Biochemist: A phenylalanine lies exposed on a strand of our target, a RusA-like resolvase, in the site a nanobody is designed to cover.

The target sequence is: MEIDFFVPGLAAPQGSKNSYTIRNKAGKVVGVNIVEQNSKTLRPWRADVKVFAQKAMQERGQQICDDAIYLHCDFVMKRPSGTPKTRRTPPAVKKPDLDKLIRAIGDALKGTVYTEDSRIVEIRATKRIAEIGETPGVFIHVGVTDDDRVA

The starting nanobody, our first baseline, is: QLQLQESGPGLVKPSETLSLTCTVSGGSISSSGHIYGWIRQPPGKGLEWIGHILSSGNTYYNPSLENRVTISVDTSKNQFSLKLSSVTAADTAVYYCARHDFRLMPPGGFGVRGQGTLVTVSS

This is the structural model for those sequences.
């Protein structure tokens, strides 16, 4: 199993949580509610990633697997409107955090490309600002690890 | 080691088709997990993305160019090409072919690219 594809869109981070204390009328803490900070953007993003992964699997005649998996991602962030057009594109040093972007992809591919996230034994990822005219999104390359080095 | 080399005419007349070839050496273009593409740099400006071709044969183009651009692969020659039709002076730039390398992603674009070739659009 091996596929590569591009998912257009604004990549959303996963794993940022808000906590809200629950207080009684006397002001005493009686509980905590924990919610995903970016759920309104994250859910549609993961749904898109899943759809594009399903299409790539079908195009290659691939089936979901239980093998050791590598996951490679290149996140293309939206080019800020103030970014100079006469200079080299600067590095993507602002939020969202790369590790949280990876988490969203890893979760979105579960059940389509691999059965469980624990199958991922190698991750490589980059985050960069889109070049002029480049569509924001993520390039994904995922497949079964190569054991040739062991032989 | 992997190398990319652009070739093609350095001068193109307005309204004609710009045609460039990228020869890949030190690796097979048909290997999966690599994405090939073209970028350009107009004089005094930053890099502009032209498009990619994936191992599936699927292509993705800059929306401002998509009606004039074609990227194709010739696996027998280990080459891929760019055709940009109906050129104007605005298409004058240094053109680079590149490979998207998930291991080496420097800021501002592709990890592995050719030396670049200047194409001037002039009467």
């Amino acid at each position: 199993m091996e596929i590569d594809f591009f998912v257009p869109g604004l990549a959303a981070p996963q794993g940022s949580k808000n906590s809200y204390t629950i207080r009684n009328k006397a002001g005493k803490v009686v509980g905590v509610n924990i919610v995903e900070q970016n759920s309104k953007t994250l859910r549609p993003w993961r749904a898109d990633v899943k759809v594009f992964a399903q299409k790539a699997m079908q195009e290659r005649g691939q089936q979901i697997c239980d093998d050791a998996i590598y996951l490679h991602c290149d996140f293309v962030m939206k080019r800020p409107s103030g970014t100079p057009k006469t200079r080299r594109t600067p590095p993507a040093v602002k939020k969202p955090d790369l590790d949280k972007l990876i988490r969203a992809i890893g979760d979105a591919l579960k059940g389509t490309v691999y059965t469980e996230d624990s199958r991922i034994v190698e991750i490589r990822a980059t985050k960069r600002i889109a070049e002029i005219g480049e569509t924001p999104g993520v390039f994904i390359h995922v497949g079964v690890t190569d054991d040739d080095r062991v032989a | 080691q992997l190398q990319l080399q652009e070739s093609g005419p350095g001068l193109v007349k307005p309204s004609e088709t710009l045609s460039l070839t990228c020869t890949v050496s030190g690796g097979s273009i048909s290997s999966s997990g690599h994405i090939y593409g073209w970028i350009r740099q107009p004089p005094g400006k930053g890099l502009e993305w032209i498009g990619h071709i994936l191992s599936s044969g699927n292509t993705y183009y800059n929306p401002s160019l998509e009606n004039r651009v074609t990227i194709s692969v010739d696996t027998s020659k280990n080459q891929f090409s760019l055709k940009l039709s109906s050129v104007t002076a605005a298409d004058t730039a240094v053109y680079y072919c590149a490979r998207h390398d998930f291991r080496l992603m420097p800021p501002g674009g592709f990890g592995v690219r050719g030396q670049g070739t200047l194409v001037t659009v002039s009467s």

Numbering runs sequentially along each chain, with no antibody scheme. How do the two meet?

Structural biologist: Every structure and outcome here is computed rather than measured, so treat effects on binding as plausible guesses. That phenylalanine, target Phe139, touches all three binding loops: Ile35 in CDR1, His52 in CDR2, and His100 and Phe102 in CDR3. The nanobody's framework also forms backbone hydrogen bonds with the target's loops.

Biochemist: What does Gly109 to Val do in the binder's CDR3?

Structural biologist: It comes out behind in the prediction. Valine rests against target Arg128, which glycine only grazes, and binder Arg103 gains polar contacts. However, binder His100 loses its packing with target Phe139, as does binder Met105 with target Asp74.

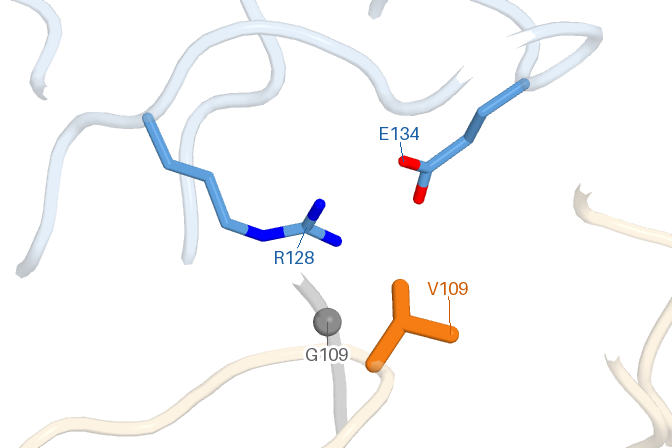
Gly109 to Val near target Arg128 and Glu134, with the old binder overlaid on the new pose, the old residue gray, the new orange and target residues blue. Throughout, dashed lines are the polar contacts of just the one model drawn; the text goes by what most predictions agree on, which may be fewer bonds.

Biochemist: And Gly109 to Lys?

Structural biologist: This mutant also falls behind, so glycine stays. Lysine merely brushes target Arg88, and the same His100 and Met105 contacts disappear. Since two quite different residues share these losses, a side chain here may shift the rest of CDR3.

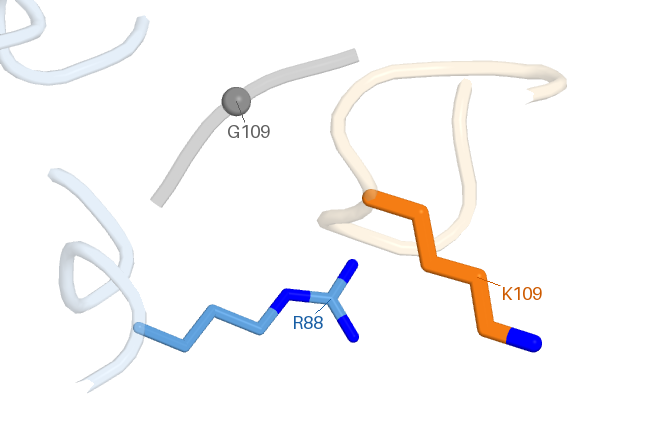
Gly109 to Lys near target Arg88, with the old binder overlaid on the new pose.

Biochemist: In CDR2, how does Ser55 to Tyr fare?

Structural biologist: The prediction puts it far behind. Serine hydrogen-bonds to target Asp4 on a strand and Arg60 on a helix. With tyrosine, the binder cannot be placed reliably, so it is only an inference that the ring is too bulky for this junction.

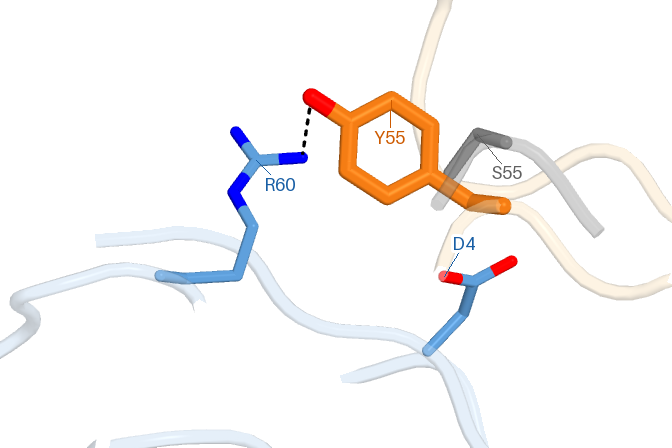
Ser55 to Tyr, with target Asp4 and Arg60.

Biochemist: What about Phe102 to Leu in CDR3?

Structural biologist: It comes out ahead in the prediction and becomes the baseline. Phenylalanine touches target His72, Cys73, Asp74, Phe139 and His141, while leucine keeps the packing with Phe139 and His141. Next door, binder Arg103 gains a salt bridge to target Glu2 and contacts with His72 and Arg124. The smaller hydrophobic side chain may let the loop settle better.

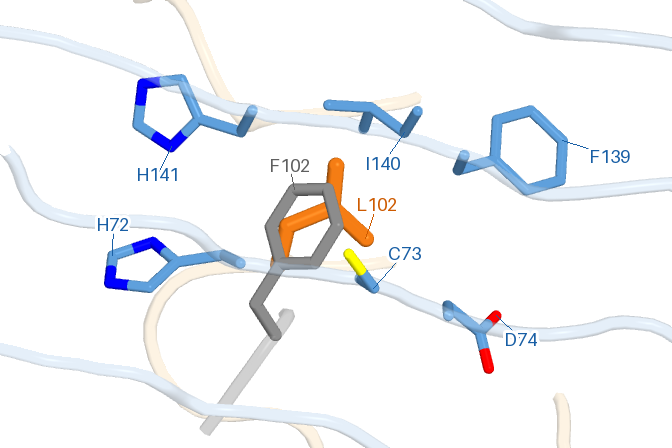
Phe102 to Leu among target His72, Asp74, Phe139 and His141.

Biochemist: Nearby, what happens with His100 to Ser?

Structural biologist: That swap lands behind the baseline. Histidine both hydrogen-bonds to target Asp74 and leans against it, whereas serine makes no lasting contact. Its hydroxyl probably cannot reach the carboxylate.

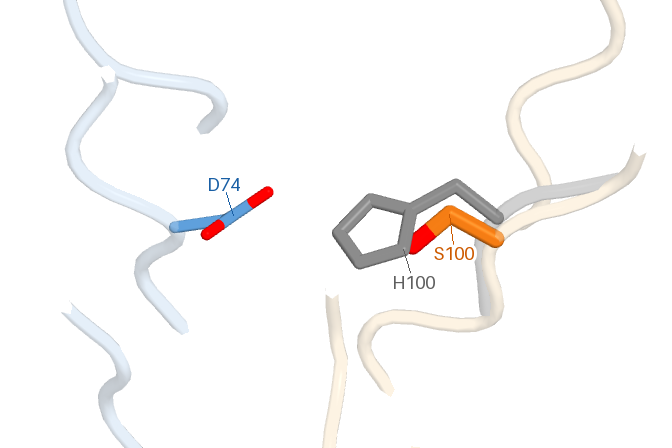
His100 to Ser, with target Asp74.

Biochemist: And Met105 to Leu, further along CDR3?

Structural biologist: Leucine comes out ahead and is carried forward. It keeps methionine's contacts with target Cys73, Asp74 and Arg124, trading His72 and Thr126 for Ala125. CDR2 also gains contacts with target Phe6, Pro8 and Glu59. A branched, less flexible hydrophobic group may fit these strands more snugly.

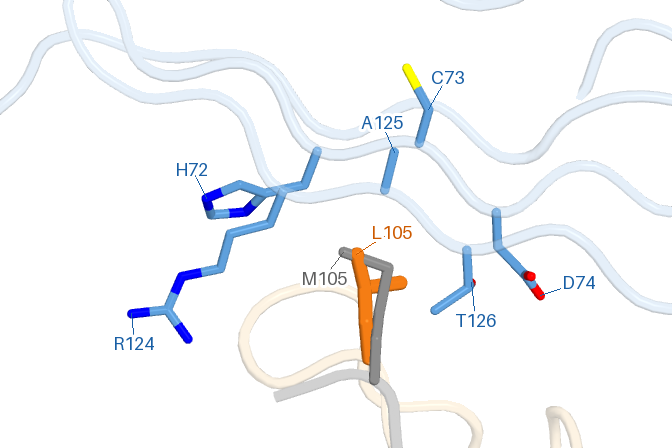
Met105 to Leu beside target His72, Cys73, Asp74, Arg124, Ala125 and Thr126.

Biochemist: Its neighbour can take a charge with Leu104 to Asp. What follows?

Structural biologist: The prediction is about level, so leucine stays. Either residue only skims target Arg124, and aspartate forms no salt bridge despite the opposite charge.

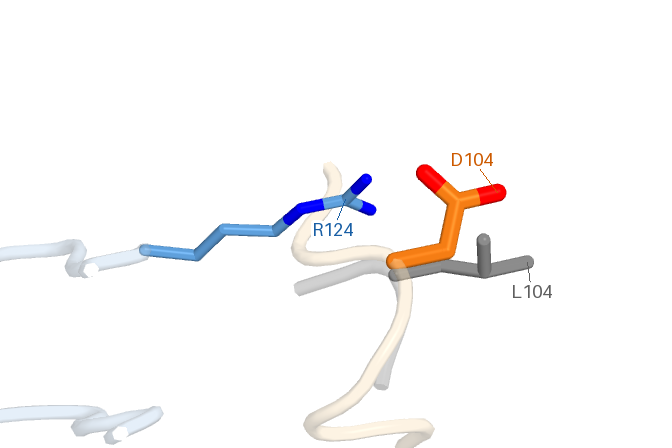
Leu104 to Asp, with target Arg124.

Biochemist: How does Asn58 to His compare in CDR2?

Structural biologist: It roughly ties, and the baseline is unchanged. Histidine preserves the hydrogen bond to target Glu59 and adds packing there, but CDR2 loses some contacts with target Phe6 and Pro8. The gains and losses may cancel.

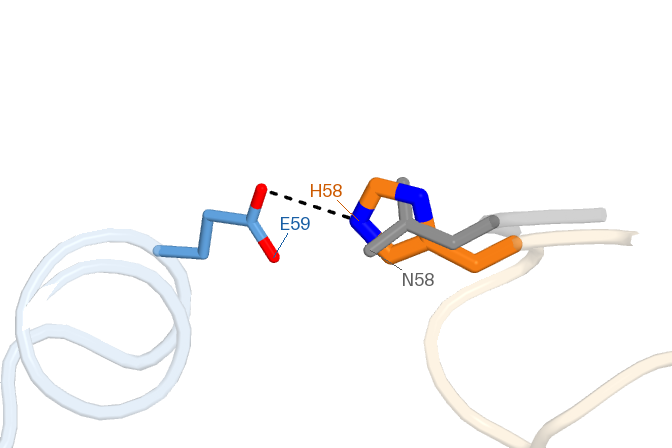
Asn58 to His, with target Glu59.

Biochemist: Back in CDR3, what about Leu102 to Arg?

Structural biologist: It comes out far behind in the prediction. Leucine lies against target Phe139 and His141, with a backbone hydrogen bond to His72. The arginine mutant has no dependable placement to inspect, but a long, charged side chain probably suits that aromatic patch poorly.

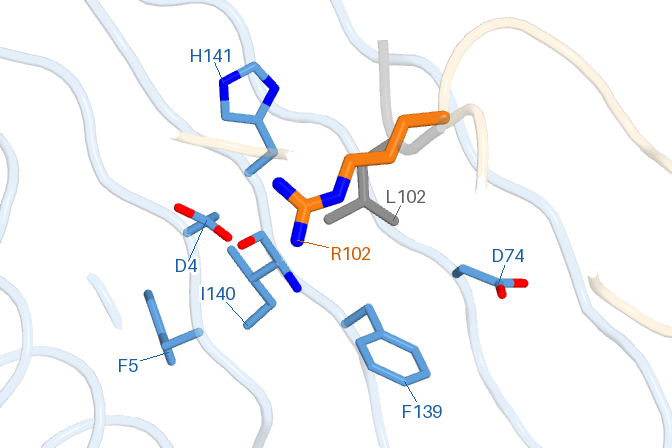
Leu102 to Arg, overlaid on the earlier design's pose, near target Asp4, Asp74, Phe139 and His141.

Biochemist: And next to it, Arg103 to Asn?

Structural biologist: This one trails the baseline. Arginine forms a salt bridge with target Glu2 and lies against His141. Asparagine hydrogen-bonds to target His72, His141 and Arg124, but these apparently do not make up for the lost charge pair and several lost CDR2 contacts.

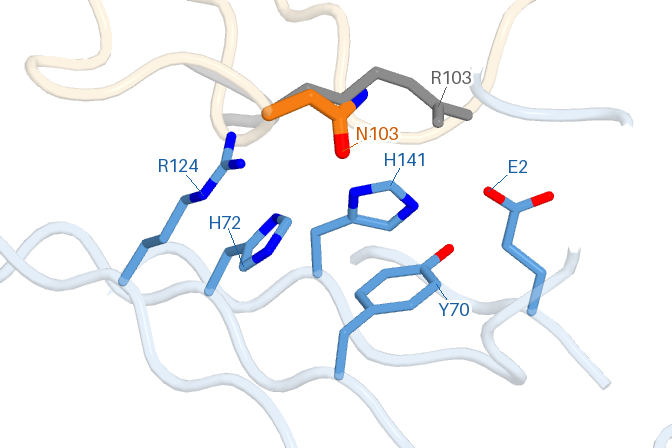
Arg103 to Asn among target Glu2, His72, Arg124 and His141.

Biochemist: What does Tyr61 to Leu do in CDR2?

Structural biologist: It finishes about even, and tyrosine is kept. Both side chains scarcely reach target Thr135, and contacts elsewhere are unchanged.

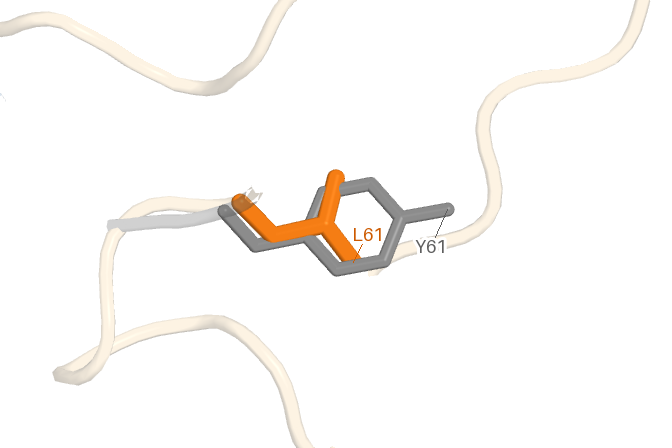
Tyr61 to Leu, with no target residue close enough to draw.

Biochemist: In CDR1, how about Ser32 to Ile?

Structural biologist: The prediction puts it ahead, and it joins Leu102 and Leu105 in the baseline. Serine touches target Glu2 and hydrogen-bonds to Asp4 and Arg60. Isoleucine gives up those bonds but nestles against all of these residues and target Ile3. Even charged residues have nonpolar stretches, and covering them may be worth more here.

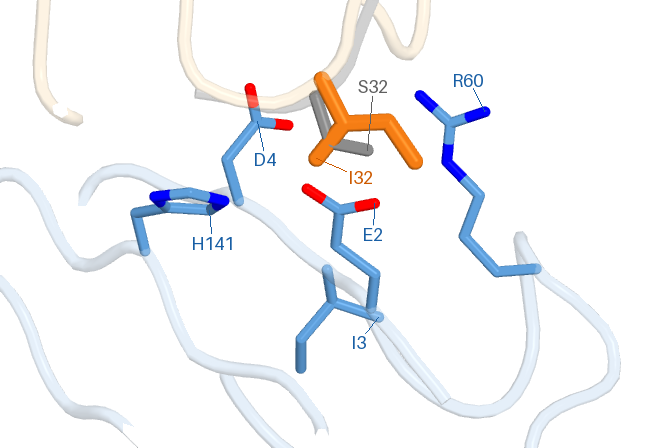
Ser32 to Ile among target Glu2, Ile3, Asp4 and Arg60.

Biochemist: On this baseline, what does Ser55 to Tyr do?

Structural biologist: It comes out behind. Tyrosine leans on target Arg60 but loses serine's hydrogen bonds to it and to Asp4, while binder His52 and His100 slip off target Phe139. Both backgrounds point toward a small polar residue here.

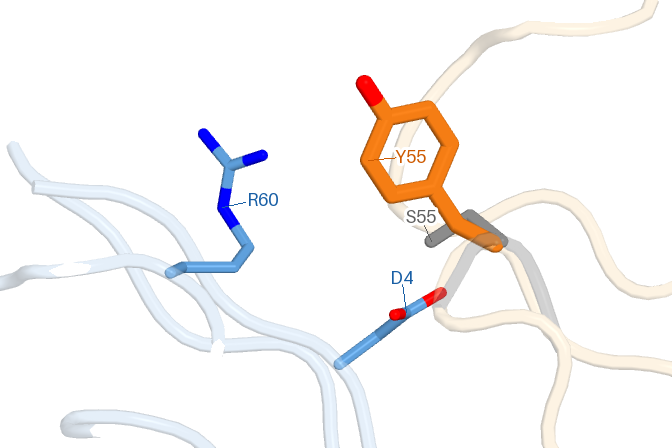
Ser55 to Tyr in the Ile32 background, with target Asp4 and Arg60.

Biochemist: And Asn58 to Thr in the same loop?

Structural biologist: It is essentially a draw, so asparagine remains. In this baseline it hardly reaches target Glu59, and threonine has no persistent contact, so there seems little to lose.

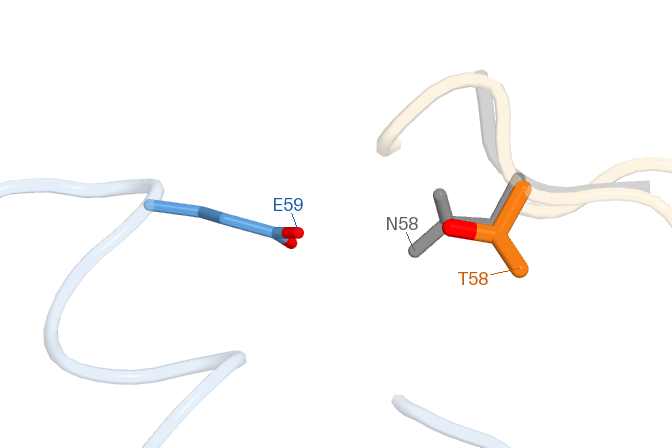
Asn58 to Thr, with target Glu59.

Biochemist: What comes of Gly108 to Trp in CDR3?

Structural biologist: The mutant falls behind in the prediction. Glycine only grazes target Arg128, while tryptophan spreads over target His72 to Asp74 and Arg124 to Thr126. Binder Leu105 already uses that surface, and binder His100 loses its packing with Asp74, so the ring may be crowding its own loop.

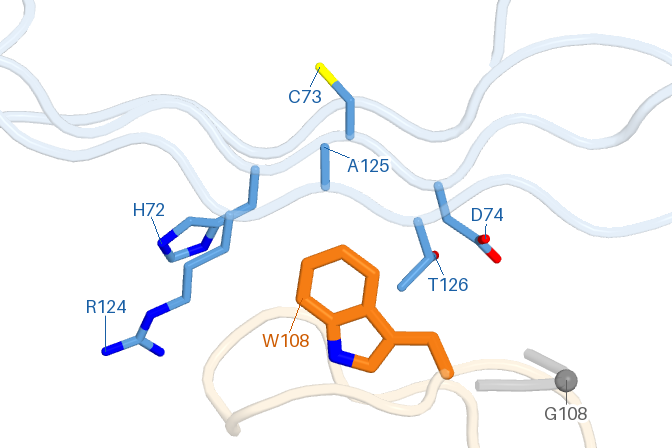
Gly108 to Trp near target His72 to Asp74 and Arg124 to Thr126, with the old binder overlaid on the new pose.

Biochemist: In CDR1, what about Gly33 to Tyr?

Structural biologist: It ends up far behind. Glycine makes a backbone hydrogen bond to target Asp4. Tyrosine instead touches target Tyr70 and hydrogen-bonds to Arg149, while binder Ile32 loses its hold on target Ile3 and Asp4.

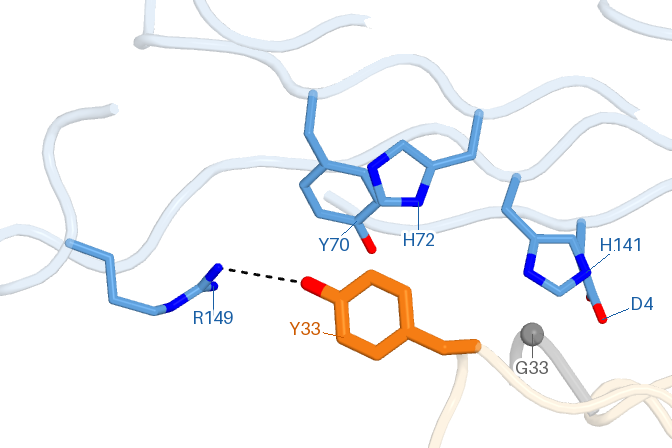
Gly33 to Tyr among target Asp4, Tyr70, His72, His141 and Arg149.

Biochemist: And the smaller swap, Gly33 to Asn?

Structural biologist: That too comes out far behind. Asparagine touches and hydrogen-bonds to target His141, but binder His100 and Leu102 lose target Phe139. Both Gly33 mutants forfeit the Asp4 bond and Leu102's backbone bond to target His72, suggesting that a side chain here disturbs how both loops sit.

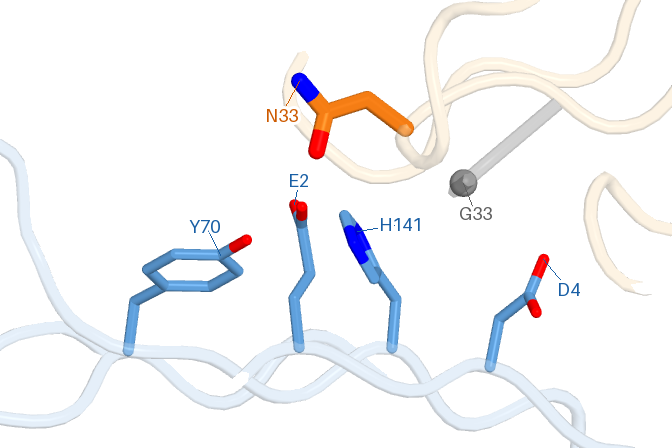
Gly33 to Asn among target Glu2, Asp4, Tyr70 and His141.

Biochemist: How does Arg103 to Thr fare in CDR3?

Structural biologist: The prediction places it behind. Threonine makes a backbone hydrogen bond to target Arg124 but loses arginine's contacts with Glu2 and His141, and binder Leu105 sheds much of its packing. As with asparagine, the missing salt bridge is a plausible cause.

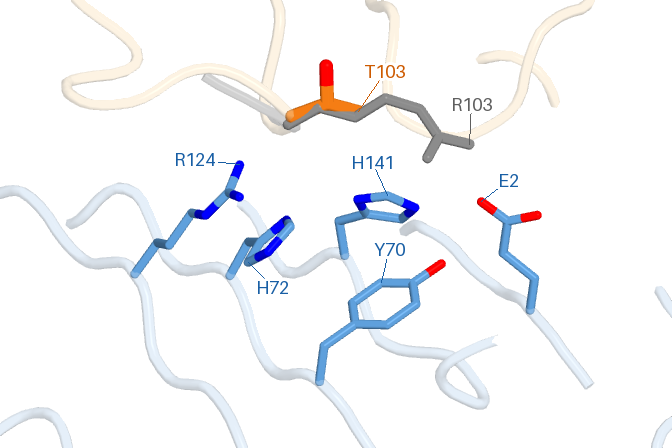
Arg103 to Thr among target Glu2, His72, Arg124 and His141.

Biochemist: Which design is best overall?

Structural biologist: The one carrying Ser32 to Ile, Phe102 to Leu and Met105 to Leu. It comes out far ahead of the start in the prediction, with a confidently modelled interface.

Its sequence is: QLQLQESGPGLVKPSETLSLTCTVSGGSISSIGHIYGWIRQPPGKGLEWIGHILSSGNTYYNPSLENRVTISVDTSKNQFSLKLSSVTAADTAVYYCARHDLRLLPPGGFGVRGQGTLVTVSS

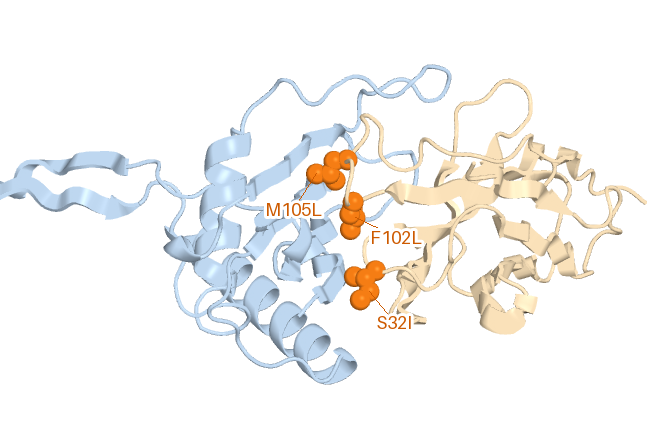
The whole final complex, with the target pale blue, the binder pale orange and side chains that differ from the start as orange spheres.

Biochemist: So what does this target want from a binder?

Structural biologist: The predictions favor branched hydrophobic side chains against its strands: binder Ile32 over target Glu2 to Asp4, Leu102 against target Phe139 and His141, and Leu105 between target Cys73 and Ala125. Around these they favor specific polar partners: a small Ser55 for target Asp4 and Arg60, His100 for target Asp74, and a positive Arg103 for target Glu2. Binder Gly33 is best left bare, with its backbone bonded to target Asp4.

Binder Ile35, His52, Leu54, Tyr60 and framework residues such as Trp49 complete the modelled interface, though no swap tests them. Binder positions 58, 61 and 104 tolerate the alternatives tried.

The predictions argue against side chains at binder positions 33 and 109, large rings at 55 and 108, arginine at 102, and shorter residues at 100 and 103. On this surface, a new contact often fails to make up for the ones it displaces.